# Nanobody substitutions at the ClpS interface

The target was the bacterial ATP-dependent Clp protease adapter protein ClpS.

Target sequence: MSAQPWWRQYIGDVGEASRQSGDQVLERQEKKTKEPDQHQVVLLNDDYTTMEFVMDVLEHVFHKSPAEAYRIMLLVHTQGRGVCGVYTWEVAETKAAAVVAMAQQAGYPLRAVVEDV

Starting nanobody, numbered sequentially along the chain: QWQLVESGGGLVQAGGSLRLSCTASGFDVSQYTQGWYRQTAGNEREWVAFIFPNGSTRYADSVKGRFTISRDNAKNTVYLQMNSLKPEDTAVYYCATIETVGREFNIYWGQGTPVTVSS

Here is the predicted structure of the unmutated complex.
Amino acid sequence: MSAQPWWRQYIGDVGEASRQSGDQVLERQEKKTKEPDQHQVVLLNDDYTTMEFVMDVLEHVFHKSPAEAYRIMLLVHTQGRGVCGVYTWEVAETKAAAVVAMAQQAGYPLRAVVEDV
Amino acid sequence: QWQLVESGGGLVQAGGSLRLSCTASGFDVSQYTQGWYRQTAGNEREWVAFIFPNGSTRYADSVKGRFTISRDNAKNTVYLQMNSLKPEDTAVYYCATIETVGREFNIYWGQGTPVTVSS
Repeated sequence: MSAQPWWRQYIGDVGEASRQSGDQVLERQEKKTKEPDQHQVVLLNDDYTTMEFVMDVLEHVFHKSPAEAYRIMLLVHTQGRGVCGVYTWEVAETKAAAVVAMAQQAGYPLRAVVEDV
Repeated sequence: QWQLVESGGGLVQAGGSLRLSCTASGFDVSQYTQGWYRQTAGNEREWVAFIFPNGSTRYADSVKGRFTISRDNAKNTVYLQMNSLKPEDTAVYYCATIETVGREFNIYWGQGTPVTVSS
């Protein structure tokens, strides 16, 4: 089979994990009967990562529409940081790790961090 | 001074086509992200399309498949080919150049070219 898009190898598991988060809240006692852990993934600006790559990450790792990806990319650049989504801790860490792996493969220093909301 | 001058707007029937042009002066269009935005009265400008320095493109969902952004580096000109036009595409269309200098995100705008799509 021919090559898939370069980002495909990084987001399959992450995408599935993000779609499963609702039922992962089945660890459902005090913490689990509340919403999933409130952890946001944040992209941090740098001088080398292209606009295009940031939009690719937002669309494919965080499932943003093109218009939403544009708006978040603009915030990353103008404010130094942009929130990509809010997730349980495990999903947030998985998505942040996927971003770092994609960036390293593409030769960019893009950082993603997980923060408590 | 960086300048962008749009042309090609006008009145067109639904289902029709128009090609917008944006001629730049003062800089090389191939070195910066070029974009098209549009604006209806009373609303903020809406992003429509980008062409990045490497030549790849991105489109808003509302125009994907119908609009094509391109550039001609020899003419220092950016184009928006608009096909299968709908009344909701009626707007003033603005050409834009994105300059990032350090932490600044500067958008340089043309004057706009109005497009009206009638039923």

All structures and binding effects described here were inferred by computation rather than observed in experiments.

## Trial 1: F to I at position 105

Substituting F to I at position 105, in CDR3, was expected to leave affinity about the same. F105 had packed against target M51, L74, H77 and T78. The variant was modelled in a different pose, with I105 against target A96, A97, V100 and V114 and a backbone hydrogen bond to target A112. The trial therefore said little about isoleucine at the original site, and the starting design remained the parent sequence.

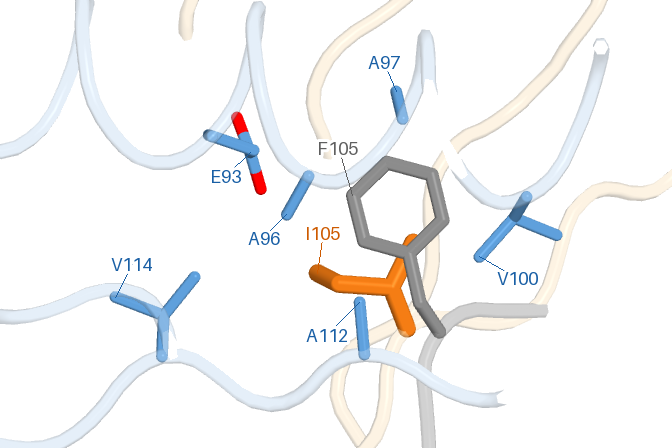
F to I at position 105 near target A96, A97, V100 and V114, with the old binder laid onto the new pose (old side chain gray, new orange, target residues blue). Here and below, any dashes link polar atoms that lie close in one sampled model; the text counts only contacts that most of the models share.

## Trial 2: G to I at position 102

G to I at position 102, in CDR3, was expected to reduce affinity. Glycine had grazed target D47 and H77, while isoleucine grazed only D47. Such marginal contacts explained little, although a branched hydrophobic group may have suited this loop and its acidic neighbour poorly. Glycine was retained.

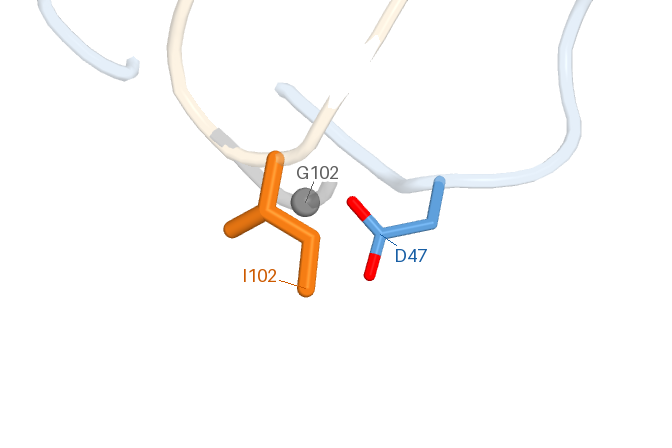
G to I at position 102 beside target D47.

## Trial 3: R to Y at position 58

A large reduction in affinity was expected from R to Y at position 58, in CDR2. Arginine had formed salt bridges with E52 and D56 on a target helix, and the variant could not be placed reliably. Neutral tyrosine probably could not replace the positive charge facing these carboxylates. R58 stayed.

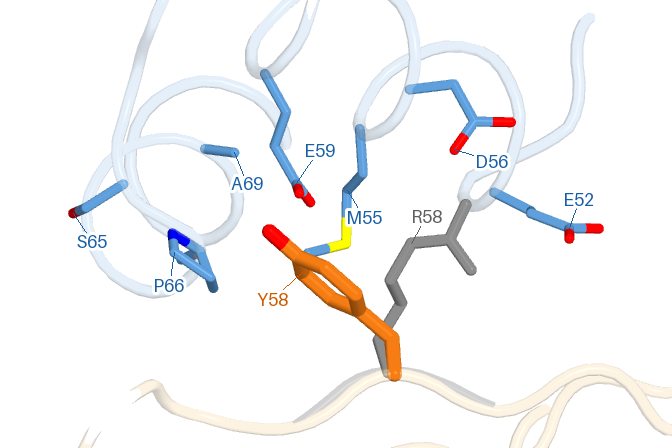
R to Y at position 58, overlaid on the earlier pose near target E52, D56 and E59.

## Trial 4: T to Q at position 100 and R to G at position 103

Two CDR3 substitutions, T to Q at position 100 and R to G at position 103, were together expected to enhance affinity greatly. T100 had rested on target H77, whereas Q100 hydrogen-bonded to the backbone of target T49. R103 had only brushed target H77, whereas the G103 backbone hydrogen-bonded to target N45 and D47.

Glutamine's reach and glycine's flexibility plausibly let CDR3 fit against this target loop, but their contributions were not separated here. Both entered the parent sequence.

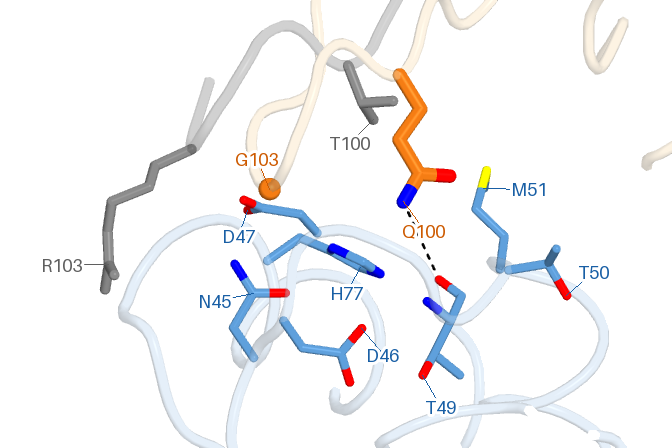
T to Q at position 100 and R to G at position 103, with target N45, D47, T49 and H77.

## Trial 5: N to D at position 54 and I to F at position 98

Combining N to D at position 54 with I to F at position 98 was expected to reduce affinity sharply. N54 in CDR2 had hydrogen-bonded to target E52, and I98 in CDR3 had lain against target M51. No dependable pose emerged. Aspartate may have repelled the glutamate, or phenylalanine may have crowded the methionine. Neither was kept.

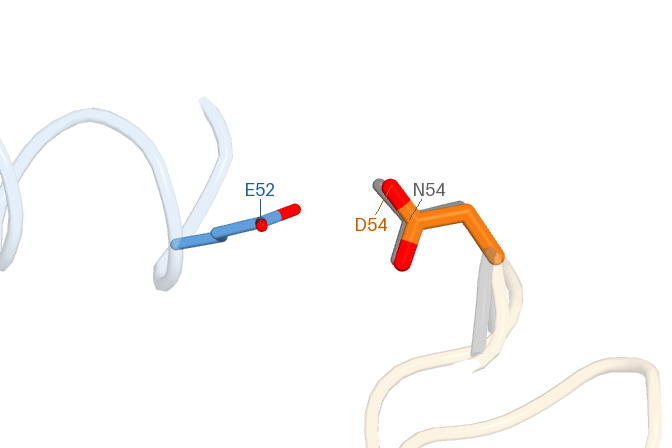
N to D at position 54, overlaid on the earlier pose beside target E52.

## Trial 6: G to K at position 102

Expected affinity was essentially unchanged by G to K at position 102. Glycine had skimmed target D46 and D47, and lysine lay against D47. The site apparently had room for a long, flexible side chain without rewarding it, so the parent sequence stood.

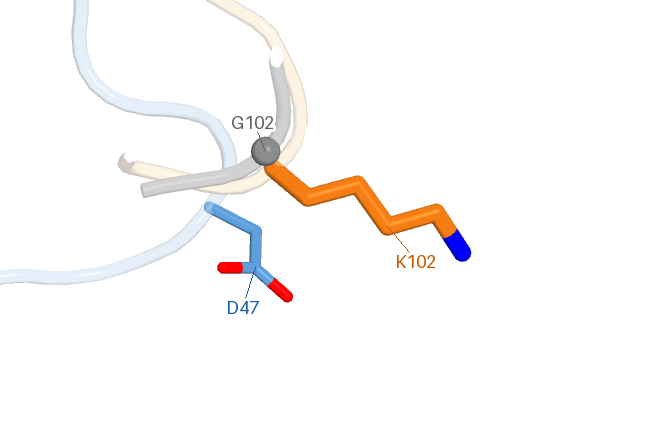
G to K at position 102 beside target D47.

## Trial 7: Q to L at position 100

Q to L at position 100 was expected to reduce affinity greatly. Glutamine had bonded to the backbone of target T49, and the leucine variant had no well-defined placement. Leucine's side chain cannot form hydrogen bonds, suggesting that the amide mattered more than bulk. Q100 was retained.

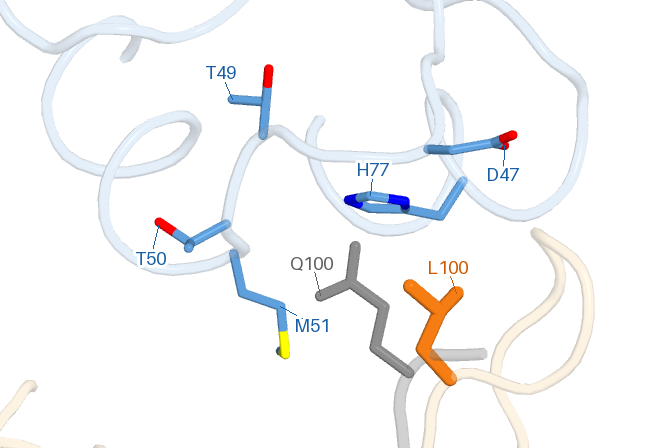
Q to L at position 100, overlaid on the earlier pose near target T49, M51 and H77.

## Trial 8: F to R at position 52 and N to H at position 54

F to R at position 52 and N to H at position 54, both in CDR2, were jointly expected to reduce affinity severely. F52 had covered target M51 and E52, while N54 had bonded to E52. The variant's pose was uncertain. Lost aromatic packing was one plausible cause and a poorly fitting histidine another. The pair was discarded.

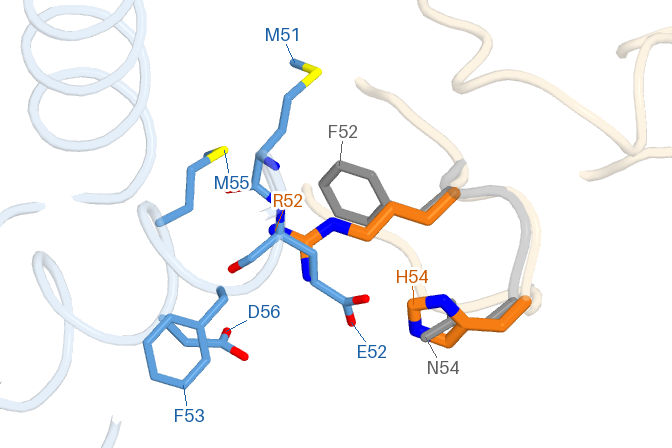
F to R at position 52 and N to H at position 54, overlaid on the earlier pose near target M51 and E52.

## Trial 9: G to V at position 103

Reduced affinity was expected for G to V at position 103. The glycine backbone had bonded to target N45 and D47, but valine kept only the D47 bond. Its branched side chain may have restricted the backbone shape needed to reach both. G103 stayed.

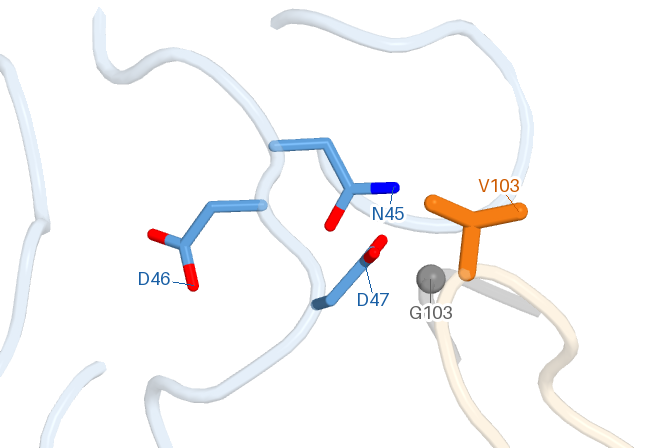
G to V at position 103 with target N45, D46 and D47.

## Trial 10: F to R at position 50

In CDR2, F to R at position 50 was expected to reduce affinity steeply. The ring had nestled against target M51, M55 and Y70, and the variant yielded no trustworthy pose. Burying a charge in this largely hydrophobic patch was probably costly. Phenylalanine was kept.

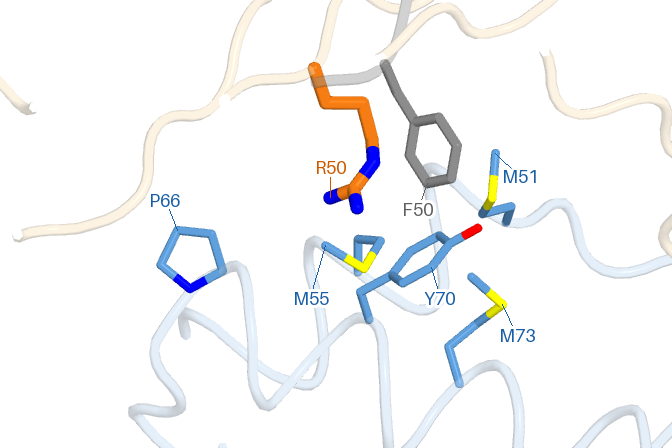
F to R at position 50 with target M51, M55 and Y70.

## Trial 11: N to S at position 54

N to S at position 54 was expected to enhance affinity. Both residues hydrogen-bonded to target E52, so the contacts alone did not explain the gain. The smaller serine may have made that bond with better geometry. S54 joined Q100 and G103 in the parent sequence.

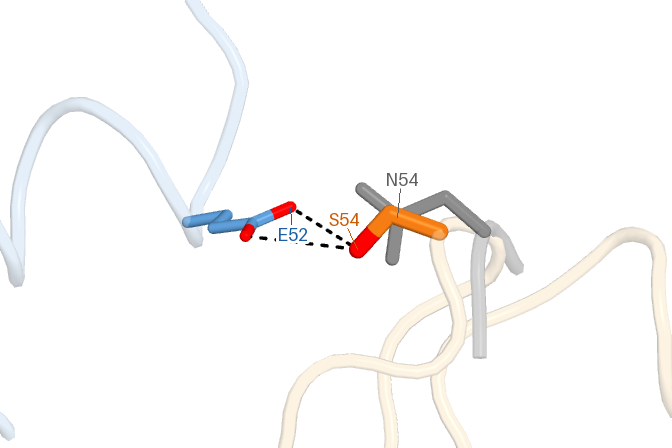
N to S at position 54 beside target E52.

## Trial 12: G to S at position 102

With G to S at position 102, affinity was expected to hold steady. Serine replaced glycine's faint contacts with a hydrogen bond to target D47, and binder F105 gained packing against target L74. However, binder G103 lost backbone bonds to target N45 and H77. The gains and losses seemingly cancelled, and glycine remained.

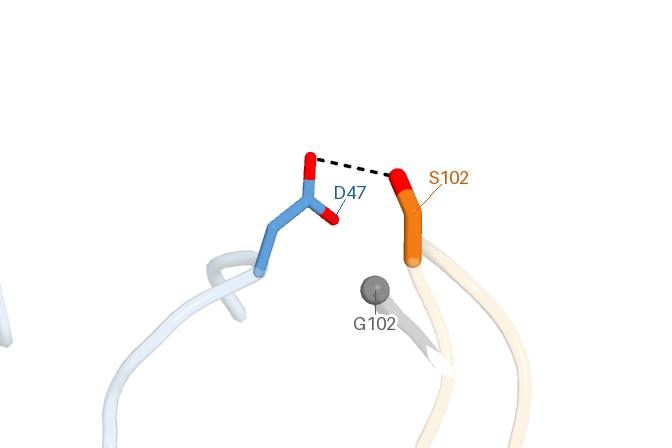
G to S at position 102 beside target D47.

## Trial 13: Q to N at position 100 and F to H at position 105

Pairing Q to N at position 100 with F to H at position 105 was expected to reduce affinity greatly. The shorter N100 rested on target M51 instead of bonding to T49. F105 had contacted target M51, M73 and H77, with a backbone bond to H77; H105 contacted target M51, L74, H77 and T78 without that bond.

Binder W47 also lost its packing with target M55, and binder G103 its bond to target H77. Either substitution could have disturbed this network, and neither was adopted.

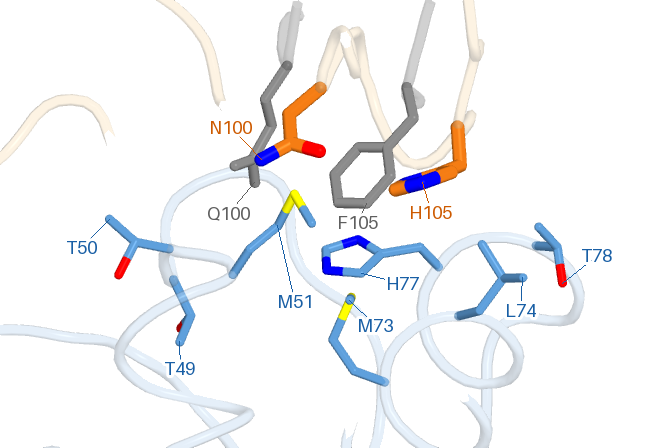
Q to N at position 100 and F to H at position 105, with target T49, M51, L74 and H77.

## Trial 14: F to I at position 105

On the current parent sequence, F to I at position 105 was expected to enhance affinity. Isoleucine kept the packing against target M51 and H77 but gave up M73. Binder positions 103 and 105 lost their backbone bonds to target H77, while binder Q100 gained a hydrogen bond to it.

The smaller hydrophobic side chain may have let CDR3 settle around Q100, which was absent in trial 1. The differing outcomes suggested that the effect depended on the surrounding sequence. I105 was carried forward.

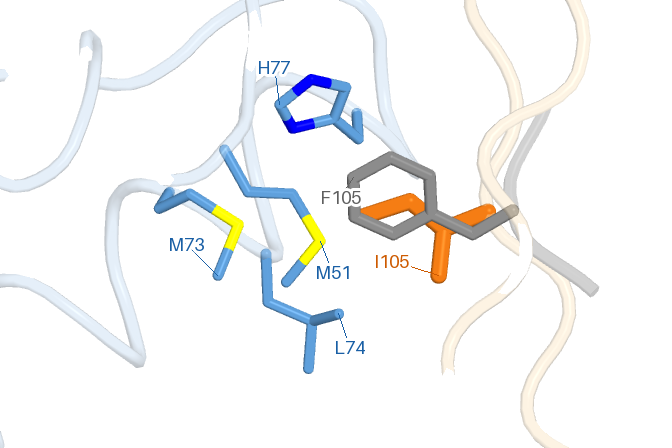
F to I at position 105 with target M51, M73, L74 and H77.

## Trial 15: Y to M at position 59

No appreciable change in affinity was expected from Y to M at position 59, in CDR2. Both residues only skirted target P66, consistent with a peripheral role, although binder I105 gained contact with target L74. Y59 stayed.

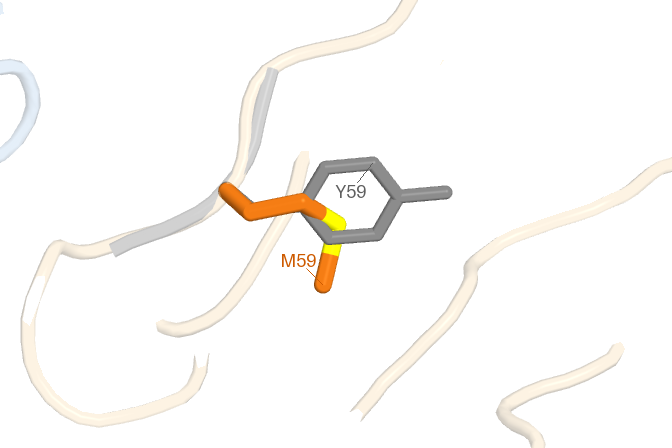
Y to M at position 59, with no target residue close enough to be drawn.

## Trial 16: G to R at position 102

G to R at position 102 was expected to leave affinity much as it was. Where glycine had made only glancing contact, arginine packed against target D47 and formed a salt bridge with it. Binder G103 lost its backbone bond to the same aspartate, which may have offset the benefit. The parent sequence was unchanged.

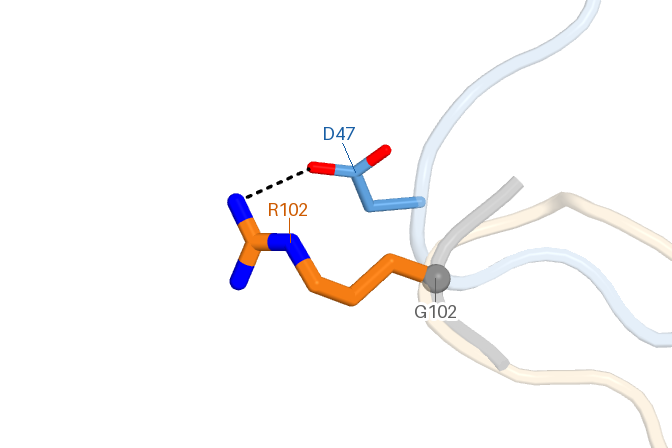
G to R at position 102 beside target D47.

## The resulting design and what ClpS favored

The best design, from trial 14, combined N to S at position 54, T to Q at position 100, R to G at position 103 and F to I at position 105. Together these were expected to enhance affinity greatly over the start, and the interface was modelled with confidence.

Final sequence: QWQLVESGGGLVQAGGSLRLSCTASGFDVSQYTQGWYRQTAGNEREWVAFIFPSGSTRYADSVKGRFTISRDNAKNTVYLQMNSLKPEDTAVYYCATIEQVGGEINIYWGQGTPVTVSS

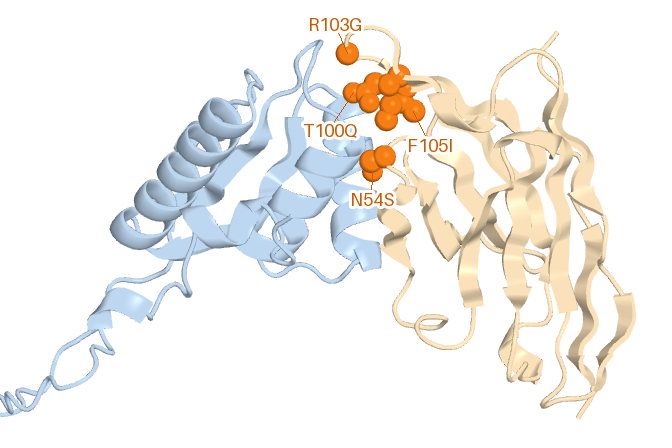
The whole final complex, with the target pale blue, the binder pale orange and side chains that differ from the start as orange spheres.

The predictions favored a largely hydrophobic surround for target M51, supplied by binder T33, F50, F52, I98 and I105. Framework residues, which were not varied, extended this surface: binder W47 met target M55, P66, A67 and Y70, binder Y37 met target Y70, and binder D61 met target P66.

Along the target's acidic helix, they favored a positive R58, finally paired with target D56 and E59, and a small hydrogen-bond donor, S54, facing target E52. In CDR3, they favored glutamine at 100, long enough to reach target H77 and the backbone of T49 and M51, and glycine at 103 for backbone bonds to target N45 and D47.

The predictions disfavored arginine at binder position 50, tyrosine at 58, leucine at 100, and branched hydrophobic residues at 102 or 103. Polar side chains at 102 were tolerated, but their new contacts brought no expected gain in affinity and sometimes came at the expense of neighbouring bonds.